# Substitutions in a minibinder designed against a Prunus cystatin domain

The target is a cystatin domain-containing protein from Prunus, and the sequence used may cover only one domain of it.

Target sequence: MSSLKKCFPLTSLLILFVTAASATEPPVVHRPWVLLDPNDPNVINAAKFAVLEYNKNVTSSSNKLLFQKVNWCEYAYLAGDFYGLDIAAKNESLPSPPQNYIVGVWARFFRPMKLKGFRKATKGE

Starting binder sequence: DFEAWLLADDDEDDEDERIIANVLKQFAKYVLKNGIRTKNKDKADKIQEKFYKEFEKAKANGASKAELEALANKFLDDLIAVANQ

Predicted structure:
Amino acid sequence: MSSLKKCFPLTSLLILFVTAASATEPPVVHRPWVLLDPNDPNVINAAKFAVLEYNKNVTSSSNKLLFQKVNWCEYAYLAGDFYGLDIAAKNESLPSPPQNYIVGVWARFFRPMKLKGFRKATKGE
Amino acid sequence: DFEAWLLADDDEDDEDERIIANVLKQFAKYVLKNGIRTKNKDKADKIQEKFYKEFEKAKANGASKAELEALANKFLDDLIAVANQ
Repeated sequence: MSSLKKCFPLTSLLILFVTAASATEPPVVHRPWVLLDPNDPNVINAAKFAVLEYNKNVTSSSNKLLFQKVNWCEYAYLAGDFYGLDIAAKNESLPSPPQNYIVGVWARFFRPMKLKGFRKATKGE
Repeated sequence: DFEAWLLADDDEDDEDERIIANVLKQFAKYVLKNGIRTKNKDKADKIQEKFYKEFEKAKANGASKAELEALANKFLDDLIAVANQ
């Protein structure tokens, strides 16, 4: 009695699970600190300034960073504008993904912006 | 970190800029401790603008370091007074 042709489609379902981007959660802030929109032009400007200023102080161009985005911003009015930022930036000399940095920028009236601090974020920041 | 960074000593080459920075750090310390209402930020900004103008005028008129420090401390008092309104 007739044998039916065996059809066995070999569909390898490759579910490429993209590693979930580790989004940083914004901090809980207390007065006088407030959370600003990470996409606010003034926040972006402060973040870009921080990376440019950091790059002036590296001794090798292989350690320079390229600004990617702001993850969160806490702001305080402290005799001018103080921006506390978590930013993503990439070392373009390395194959690694962007890393997160905690930076502080102080913009006093009638004075240039000042970079007050720049460090790698720790876990949970 | 942000508070410590704000208050850290700066490498200011100019003594006059150090006088200004020290007064503004003292005001920033006051605001960190006590806060400032949003309505008073604009007033504090106006006082800071007036301070820079008067400070530059005093320098141009040959004010001593002690006179510049006294002027800066007067503006600190004005800033704190506005922050308390």

The site spans several target strands and nearby loops. It includes aromatic residues such as Trp33, Tyr77, Phe82, Trp106 and Phe109, and the basic residues Arg108, Arg111, Lys114, Lys116 and Arg119. The binder has 85 residues and three helices.

All structures and outcomes here are computed predictions, and none is measured in a laboratory. Each mutant is compared with the parent sequence, the best design up to that point. Substitutions are always in the binder, and the residues they contact are the target's.

## 1. Positions 5, 35 and 45

The mutant changes tryptophan 5 to threonine, glycine 35 to glutamate and aspartate 45 to phenylalanine. Trp5, in helix 1, lies across target residues 102–104, Lys116, Gly117 and Arg119. Gly35 grazes Arg31, and Asp45, in helix 3, hydrogen-bonds to Tyr77 and touches Phe109.

The combination is expected to hurt greatly, and no reliable complex emerges. Losing the broad tryptophan ring is a plausible cause, though the substitutions cannot be separated.

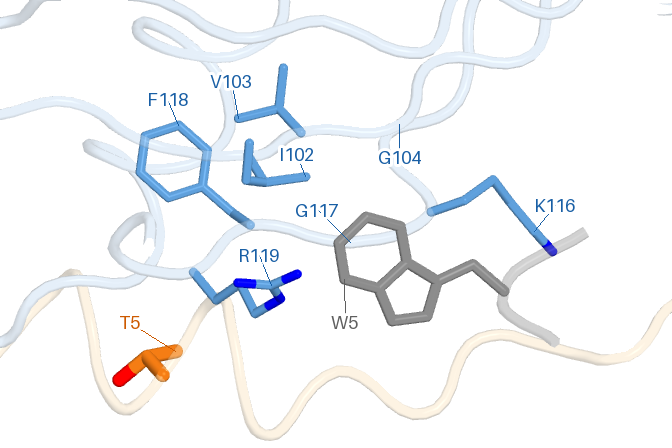
Tryptophan 5 to threonine is overlaid on the parent pose near Ile102 and Lys116, with the old side chain gray, the new one orange and target residues blue. These views use one predicted model apiece and draw its polar contacts as dashes; a bond that most other predictions lack is treated as absent in the text.

## 2. Positions 5, 31 and 36

Here the substitutions are tryptophan 5 to aspartate, valine 31 to proline and isoleucine 36 to leucine. Trp5 covers the strands around Gly104 and Gly117, Val31 in helix 2 meets Leu78, and the loop residue Ile36 meets Tyr77.

This set is also expected to hurt badly, leaving the binder's placement uncertain. Aspartate cannot cover the same surface, and proline may disrupt helix 2.

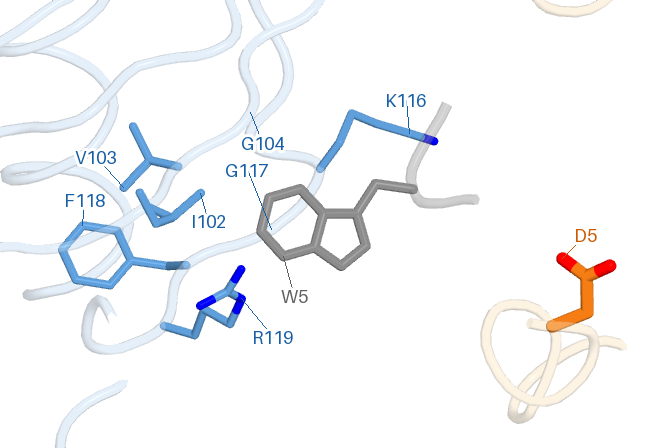
Tryptophan 5 to aspartate is overlaid on the parent pose near Ile102, Gly104 and Lys116.

## 3. Position 2

The only substitution is phenylalanine 2 to histidine. Phe2, in helix 1, nestles among Trp33, Trp72, Glu74, Phe82, Gly84 and Ile102.

Histidine is expected to hurt substantially. Yet it keeps those neighbors and adds hydrogen bonds to Glu74 and the Val103 backbone, so the contacts do not explain the result. A polar ring may be costly to bury in this largely nonpolar pocket.

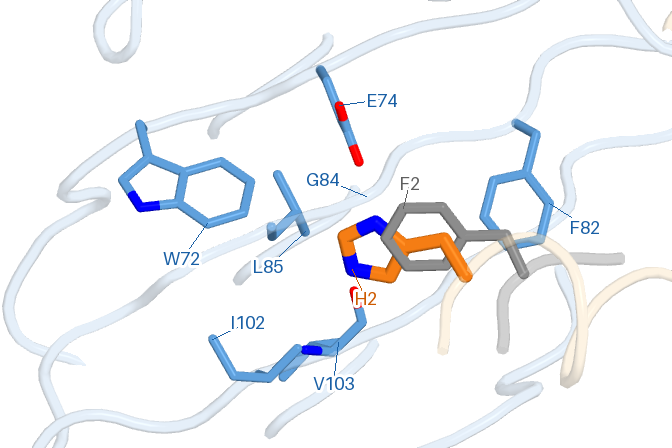
Phenylalanine 2 to histidine is shown with Trp72, Glu74, Phe82 and Val103.

## 4. Positions 2, 3 and 48

This mutant combines phenylalanine 2 to asparagine, glutamate 3 to tyrosine and glutamine 48 to phenylalanine. Phe2 fills its pocket and Glu3 brushes Trp33. Gln48, in helix 3, hydrogen-bonds to Tyr77 and touches Ala79 and Phe109.

Together they are expected to hurt severely. The binder shifts, Asn2 makes no lasting contact, and Phe48 retains only Ala79. Tyr3 rests against Trp33, which probably cannot offset the vacated pocket and lost hydrogen bond.

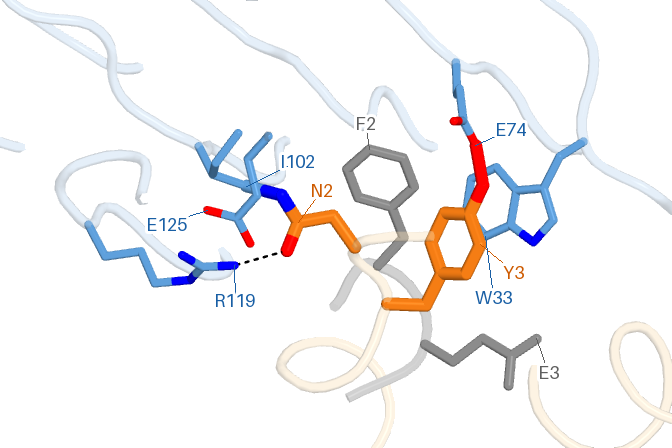
Phenylalanine 2 to asparagine and glutamate 3 to tyrosine appear near Trp33 and Glu74, with the parent overlaid on the new pose.

## 5. Position 32

The substitution is leucine 32 to tryptophan, in helix 2, where the leucine contacts Trp33 and Leu78.

The larger residue is expected to hurt. It meets Pro32 instead, while binder Phe2 loses Trp72, Gly84 and Ile102. The ring may be too bulky for the leucine's place, unsettling helix 1 as well.

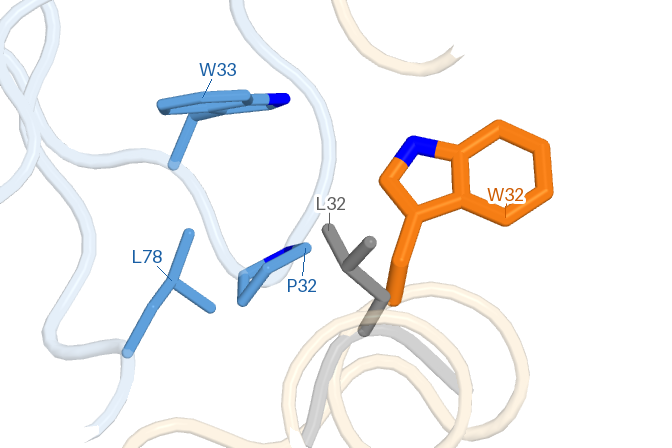
Leucine 32 to tryptophan is shown with target Pro32, Trp33 and Leu78.

## 6. Positions 2, 17 and 45

The mutant carries phenylalanine 2 to aspartate, glutamate 17 to asparagine and aspartate 45 to asparagine. Phe2 occupies the pocket, Glu17 in helix 2 forms a salt bridge with Arg111, and Asp45 hydrogen-bonds to Tyr77.

These changes are expected to hurt considerably, and no dependable binding mode is found. Burying an acid beside Glu74 is a likely liability, as is losing the salt bridge.

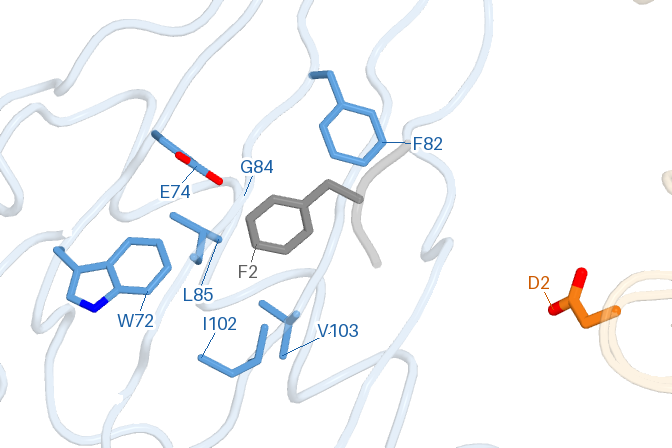
Phenylalanine 2 to aspartate is overlaid on the parent pose near Trp72, Glu74 and Phe82.

## 7. Positions 12, 27 and 32

The substitutions are glutamate 12 to isoleucine, phenylalanine 27 to leucine and leucine 32 to histidine. The loop residue Glu12 pairs with Arg108, Phe27 in helix 2 touches Ala79, and Leu32 meets Trp33 and Leu78.

The mutant is expected to hurt the interface greatly. In a shifted pose, Leu27 keeps Ala79, Ile12 has no stable partner, and His32 only skims Arg31 and Pro32. Weaker nonpolar packing along helix 2 may contribute.

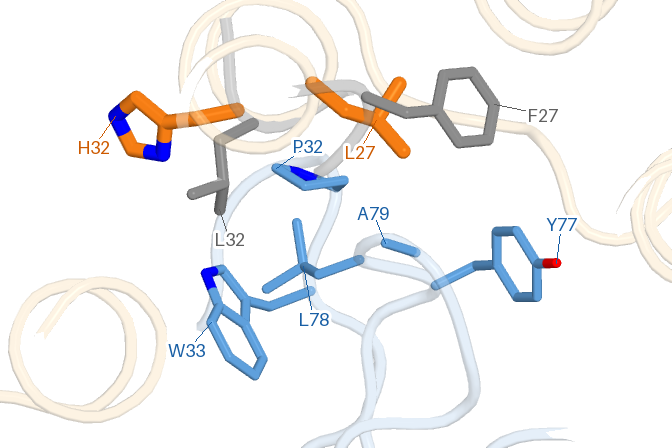
Leucine 32 to histidine and phenylalanine 27 to leucine are shown with Trp33, Leu78 and Ala79.

## 8. Positions 17, 28 and 44

This mutant changes glutamate 17 to lysine, alanine 28 to glycine and alanine 44 to valine. Glu17 pairs with Arg111, Ala28 in helix 2 touches Leu78, and Ala44 in helix 3 touches Tyr77.

The trio is expected to hurt badly and yields no trustworthy pose. Repulsion between Lys17 and Arg111 is one possible cause, and crowding of Tyr77 by valine is another.

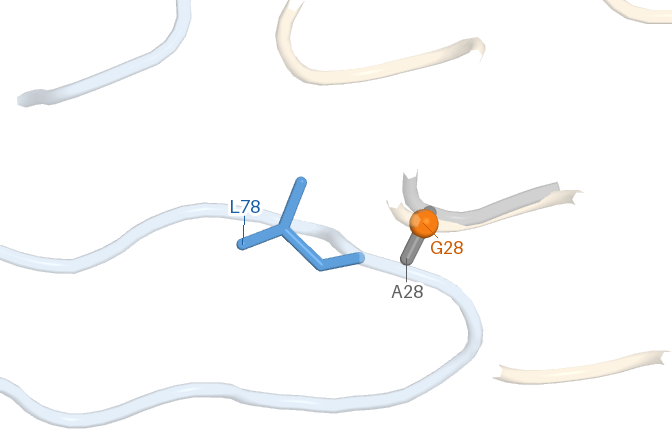
Alanine 28 to glycine is overlaid on the parent pose beside Leu78.

## 9. Position 2

The substitution is phenylalanine 2 to leucine, in the pocket stretching from Trp33 to Ile102.

Leucine is expected to hurt, though less than histidine. It keeps Trp33, Phe82 and Gly84 but loses Trp72, Glu74 and Ile102. It appears suitably nonpolar but too small to fill the space.

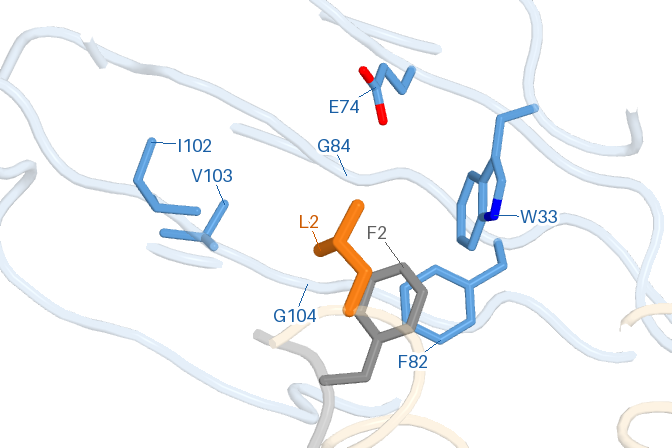
Phenylalanine 2 to leucine is shown with Trp33, Phe82, Gly84 and Ile102.

## 10. Position 2

This mutant changes phenylalanine 2 to glutamine, replacing the ring that contacts Trp33, Trp72, Phe82 and their neighbors.

The amide is expected to hurt by a wide margin. It reaches only Trp33 and Phe82, and binder Trp5 loses Arg119. Glutamine probably suffers from both polarity and incomplete filling.

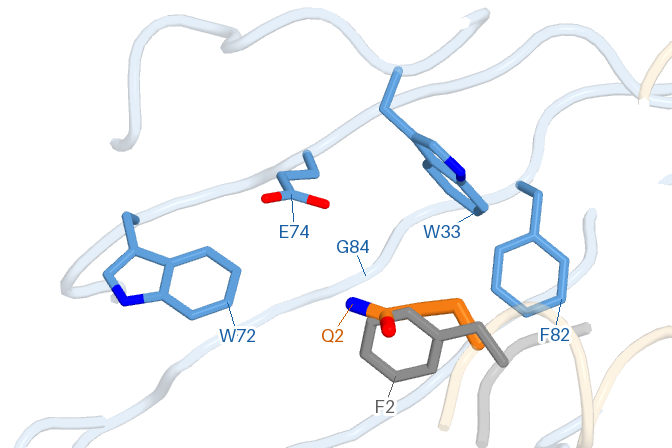
Phenylalanine 2 to glutamine appears near Trp33 and Phe82, with the parent overlaid on the new pose.

## 11. Position 48

The substitution is glutamine 48 to asparagine. Gln48 hydrogen-bonds to Tyr77 and lies against Ala79 and Phe109.

Shortening the side chain is expected to hurt. Asn48 retains only Phe109, and binder Tyr52 loses its contact and backbone hydrogen bond with that residue. Glutamine's extra methylene seems necessary to reach Tyr77.

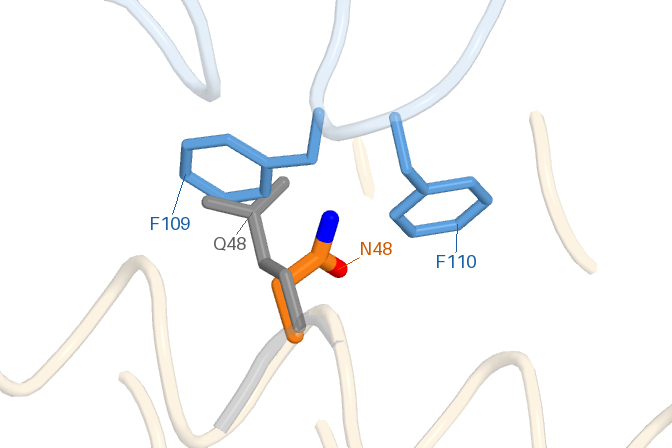
Glutamine 48 to asparagine appears near Phe109 and Phe110, with the parent overlaid on the new pose.

## 12. Position 10

The mutant changes aspartate 10 to asparagine. Asp10, in the loop after helix 1, forms a salt bridge with Lys116.

Removing the charge is expected to hurt. Asn10 still hydrogen-bonds to Lys116, but a neutral amide probably complements this basic patch less well.

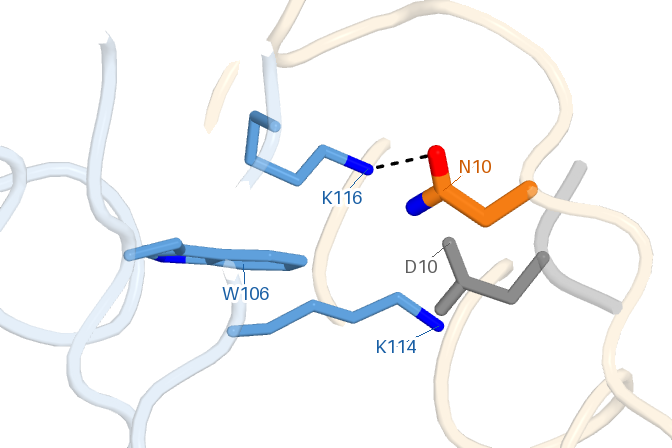
Aspartate 10 to asparagine is shown with Trp106, Lys114 and Lys116.

## 13. Position 2

The substitution is phenylalanine 2 to tryptophan, in the pocket lined by Trp33, Trp72, Glu74, Phe82, Gly84 and Ile102.

Tryptophan is expected to help, and this mutant becomes the parent sequence. Trp2 keeps all those neighbors, reaches Val103 and hydrogen-bonds to Glu74. Histidine also makes that bond, so the benefit more likely depends on a large, mostly nonpolar ring filling the pocket.

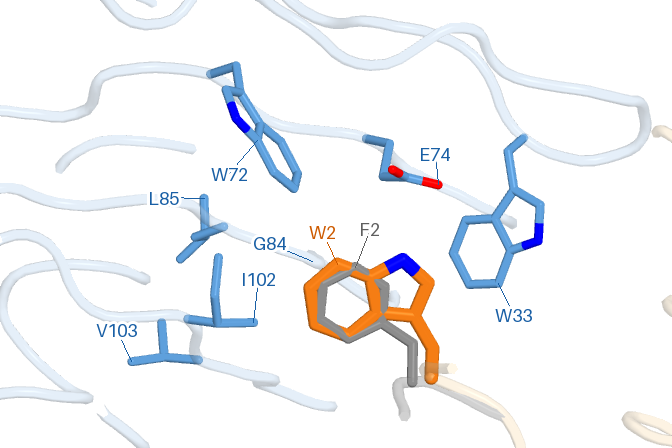
Phenylalanine 2 to tryptophan is shown with Trp33, Trp72, Glu74 and Val103.

## 14. Positions 14, 45 and 49

The mutant combines aspartate 14 to threonine, aspartate 45 to asparagine and glutamate 49 to methionine. The loop residue Asp14 has no regular target partner. In helix 3, Asp45 hydrogen-bonds to Tyr77 and touches Phe109, while Glu49 lies against Phe109 and Phe110.

The set is expected to help, and all three join Trp2 in the parent sequence. Asn45 keeps the hydrogen bond and packs against Tyr77, Met49 meets both phenylalanines, and Thr14 stays clear of the target. Binder Glu12 gains a salt bridge with Lys114. Neutral side chains plausibly suit the aromatic patch better than acids, although no single substitution can be credited.

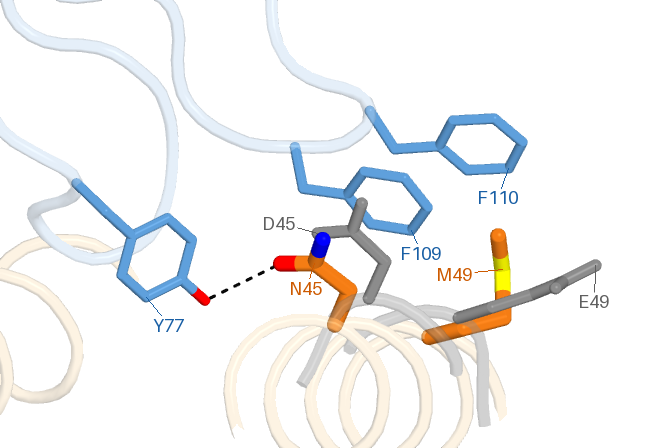
Aspartate 45 to asparagine and glutamate 49 to methionine are shown with Tyr77, Phe109 and Phe110.

## 15. Positions 32, 48 and 52

The substitutions are leucine 32 to alanine, glutamine 48 to serine and tyrosine 52 to leucine. Leu32 meets Trp33 and Leu78, and Gln48 bonds to Tyr77. Tyr52, in helix 3, hydrogen-bonds to the Phe109 backbone and touches Phe110 and Arg111.

These smaller residues are expected to hurt. Ala32 makes only glancing contact, Ser48 touches Phe109 and Phe110, and Leu52 keeps only Phe110. Both hydrogen bonds disappear, which may explain part of the decline.

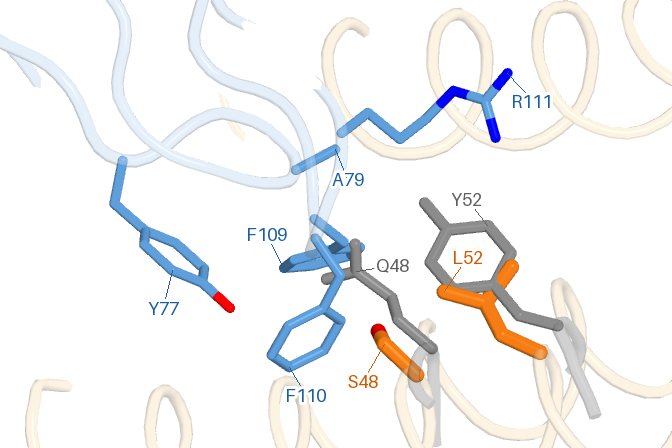
Glutamine 48 to serine and tyrosine 52 to leucine are shown with Tyr77, Phe109 and Phe110.

## 16. Position 13

The mutant changes aspartate 13 to lysine. In the current parent, this loop residue forms a salt bridge with Lys114.

Reversing the charge is expected to hurt sharply. Lys13 finds no lasting partner and the binder shifts, separating its Trp5 from Gly104, Leu24 from Trp106 and Leu32 from Trp33. Repulsion from the basic patch is the likely cause.

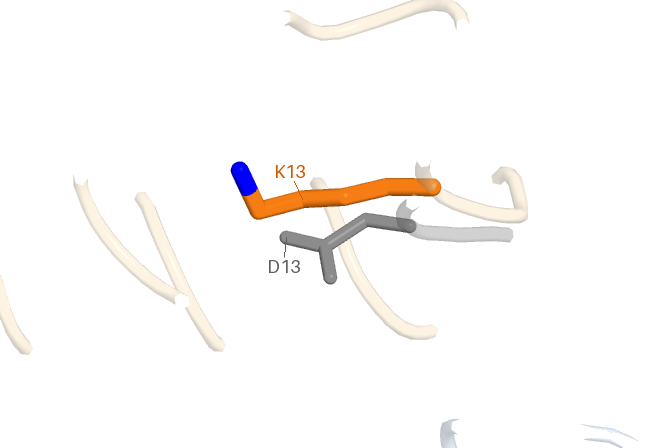
Aspartate 13 to lysine appears with the parent overlaid on the new pose and no target residue near enough to draw.

## 17. Positions 6, 28 and 41

This mutant carries leucine 6 to methionine, alanine 28 to glycine and lysine 41 to arginine. Leu6 in helix 1 touches Phe82 and Trp106, Ala28 touches Leu78, and Lys41 in helix 3 lies against Tyr77.

No appreciable change is expected, and the parent is retained. Met6 adds Leu78 and a backbone hydrogen bond with Lys116, Gly28 eases away from Leu78, and Arg41 keeps Tyr77. Small gains and losses may cancel. The tolerance of Gly28 here suggests it is not the main problem in mutant 8.

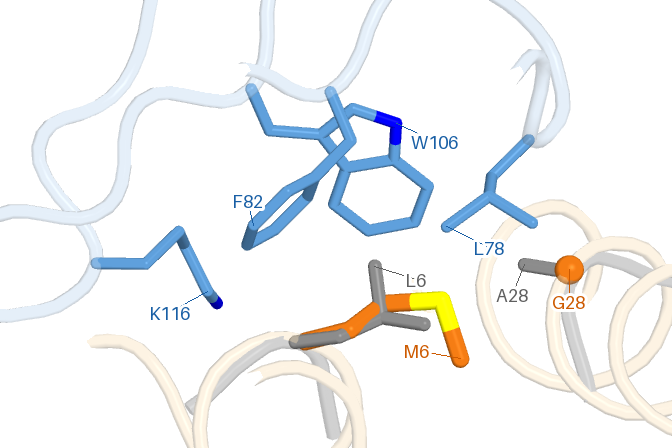
Leucine 6 to methionine and alanine 28 to glycine are shown with Leu78, Phe82 and Trp106.

## 18. Position 21

The substitution is alanine 21 to glycine, in helix 2, where the alanine only brushes Arg108.

It is expected neither to help nor to hurt, so it is not carried forward. Gly21 remains at the fringe of Arg108, suggesting that the methyl group contributes little.

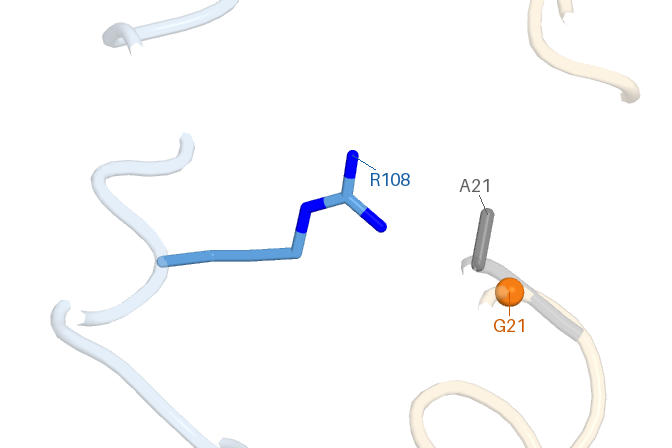
Alanine 21 to glycine is shown beside Arg108.

## 19. Position 12

The mutant changes glutamate 12 to glutamine. Glu12 forms a salt bridge with Lys114 in the parent.

The expected effect is negligible, and the parent stands. Gln12 makes no persistent contact. The bridge also vanishes in mutants 17 and 18 without a net penalty, perhaps because binder Asp13 also pairs with Lys114.

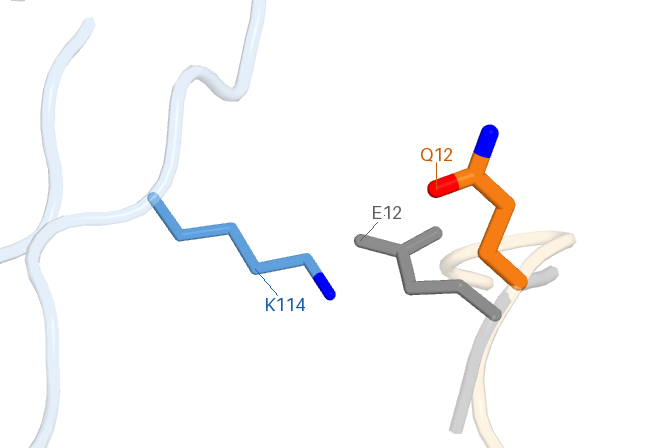
Glutamate 12 to glutamine is shown beside Lys114.

## Final design

The best design is mutant 14, carrying phenylalanine 2 to tryptophan, aspartate 14 to threonine, aspartate 45 to asparagine and glutamate 49 to methionine. It is predicted to be far better than the starting binder, with a confidently modelled interface.

Final binder sequence: DWEAWLLADDDEDTEDERIIANVLKQFAKYVLKNGIRTKNKDKANKIQMKFYKEFEKAKANGASKAELEALANKFLDDLIAVANQ

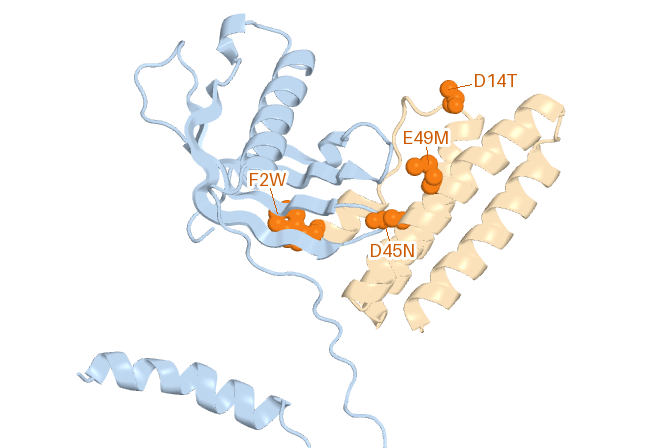
The final complex shows the target in pale blue, the binder in pale orange and the substituted side chains as orange spheres.

## What the predictions favor

On helix 1, the predictions favor a large aromatic residue at binder position 2, with tryptophan ahead of phenylalanine, leucine behind both and polar residues worst. Trp5 covers the adjacent strands and appears worth keeping, though it is replaced only alongside other substitutions.

The following loop does best with acids at positions 10 and 13, facing target Lys116 and Lys114, while the charge at 12 is dispensable. Glu17 pairs with Arg111, but its contribution is not isolated. On helix 2, leucine at 32 fits against Trp33 and Leu78 better than the alternatives tried.

On helix 3, the favored design presents neutral side chains to target Tyr77, Phe109 and Phe110: Asn45 and Met49, introduced together, Gln48 with its reach to Tyr77, and Tyr52 with its bond to the target backbone. The predictions argue against small or polar residues at 2, extra bulk at 32, a shorter side chain at 48, and positive charge at 13 beside the target's basic patch.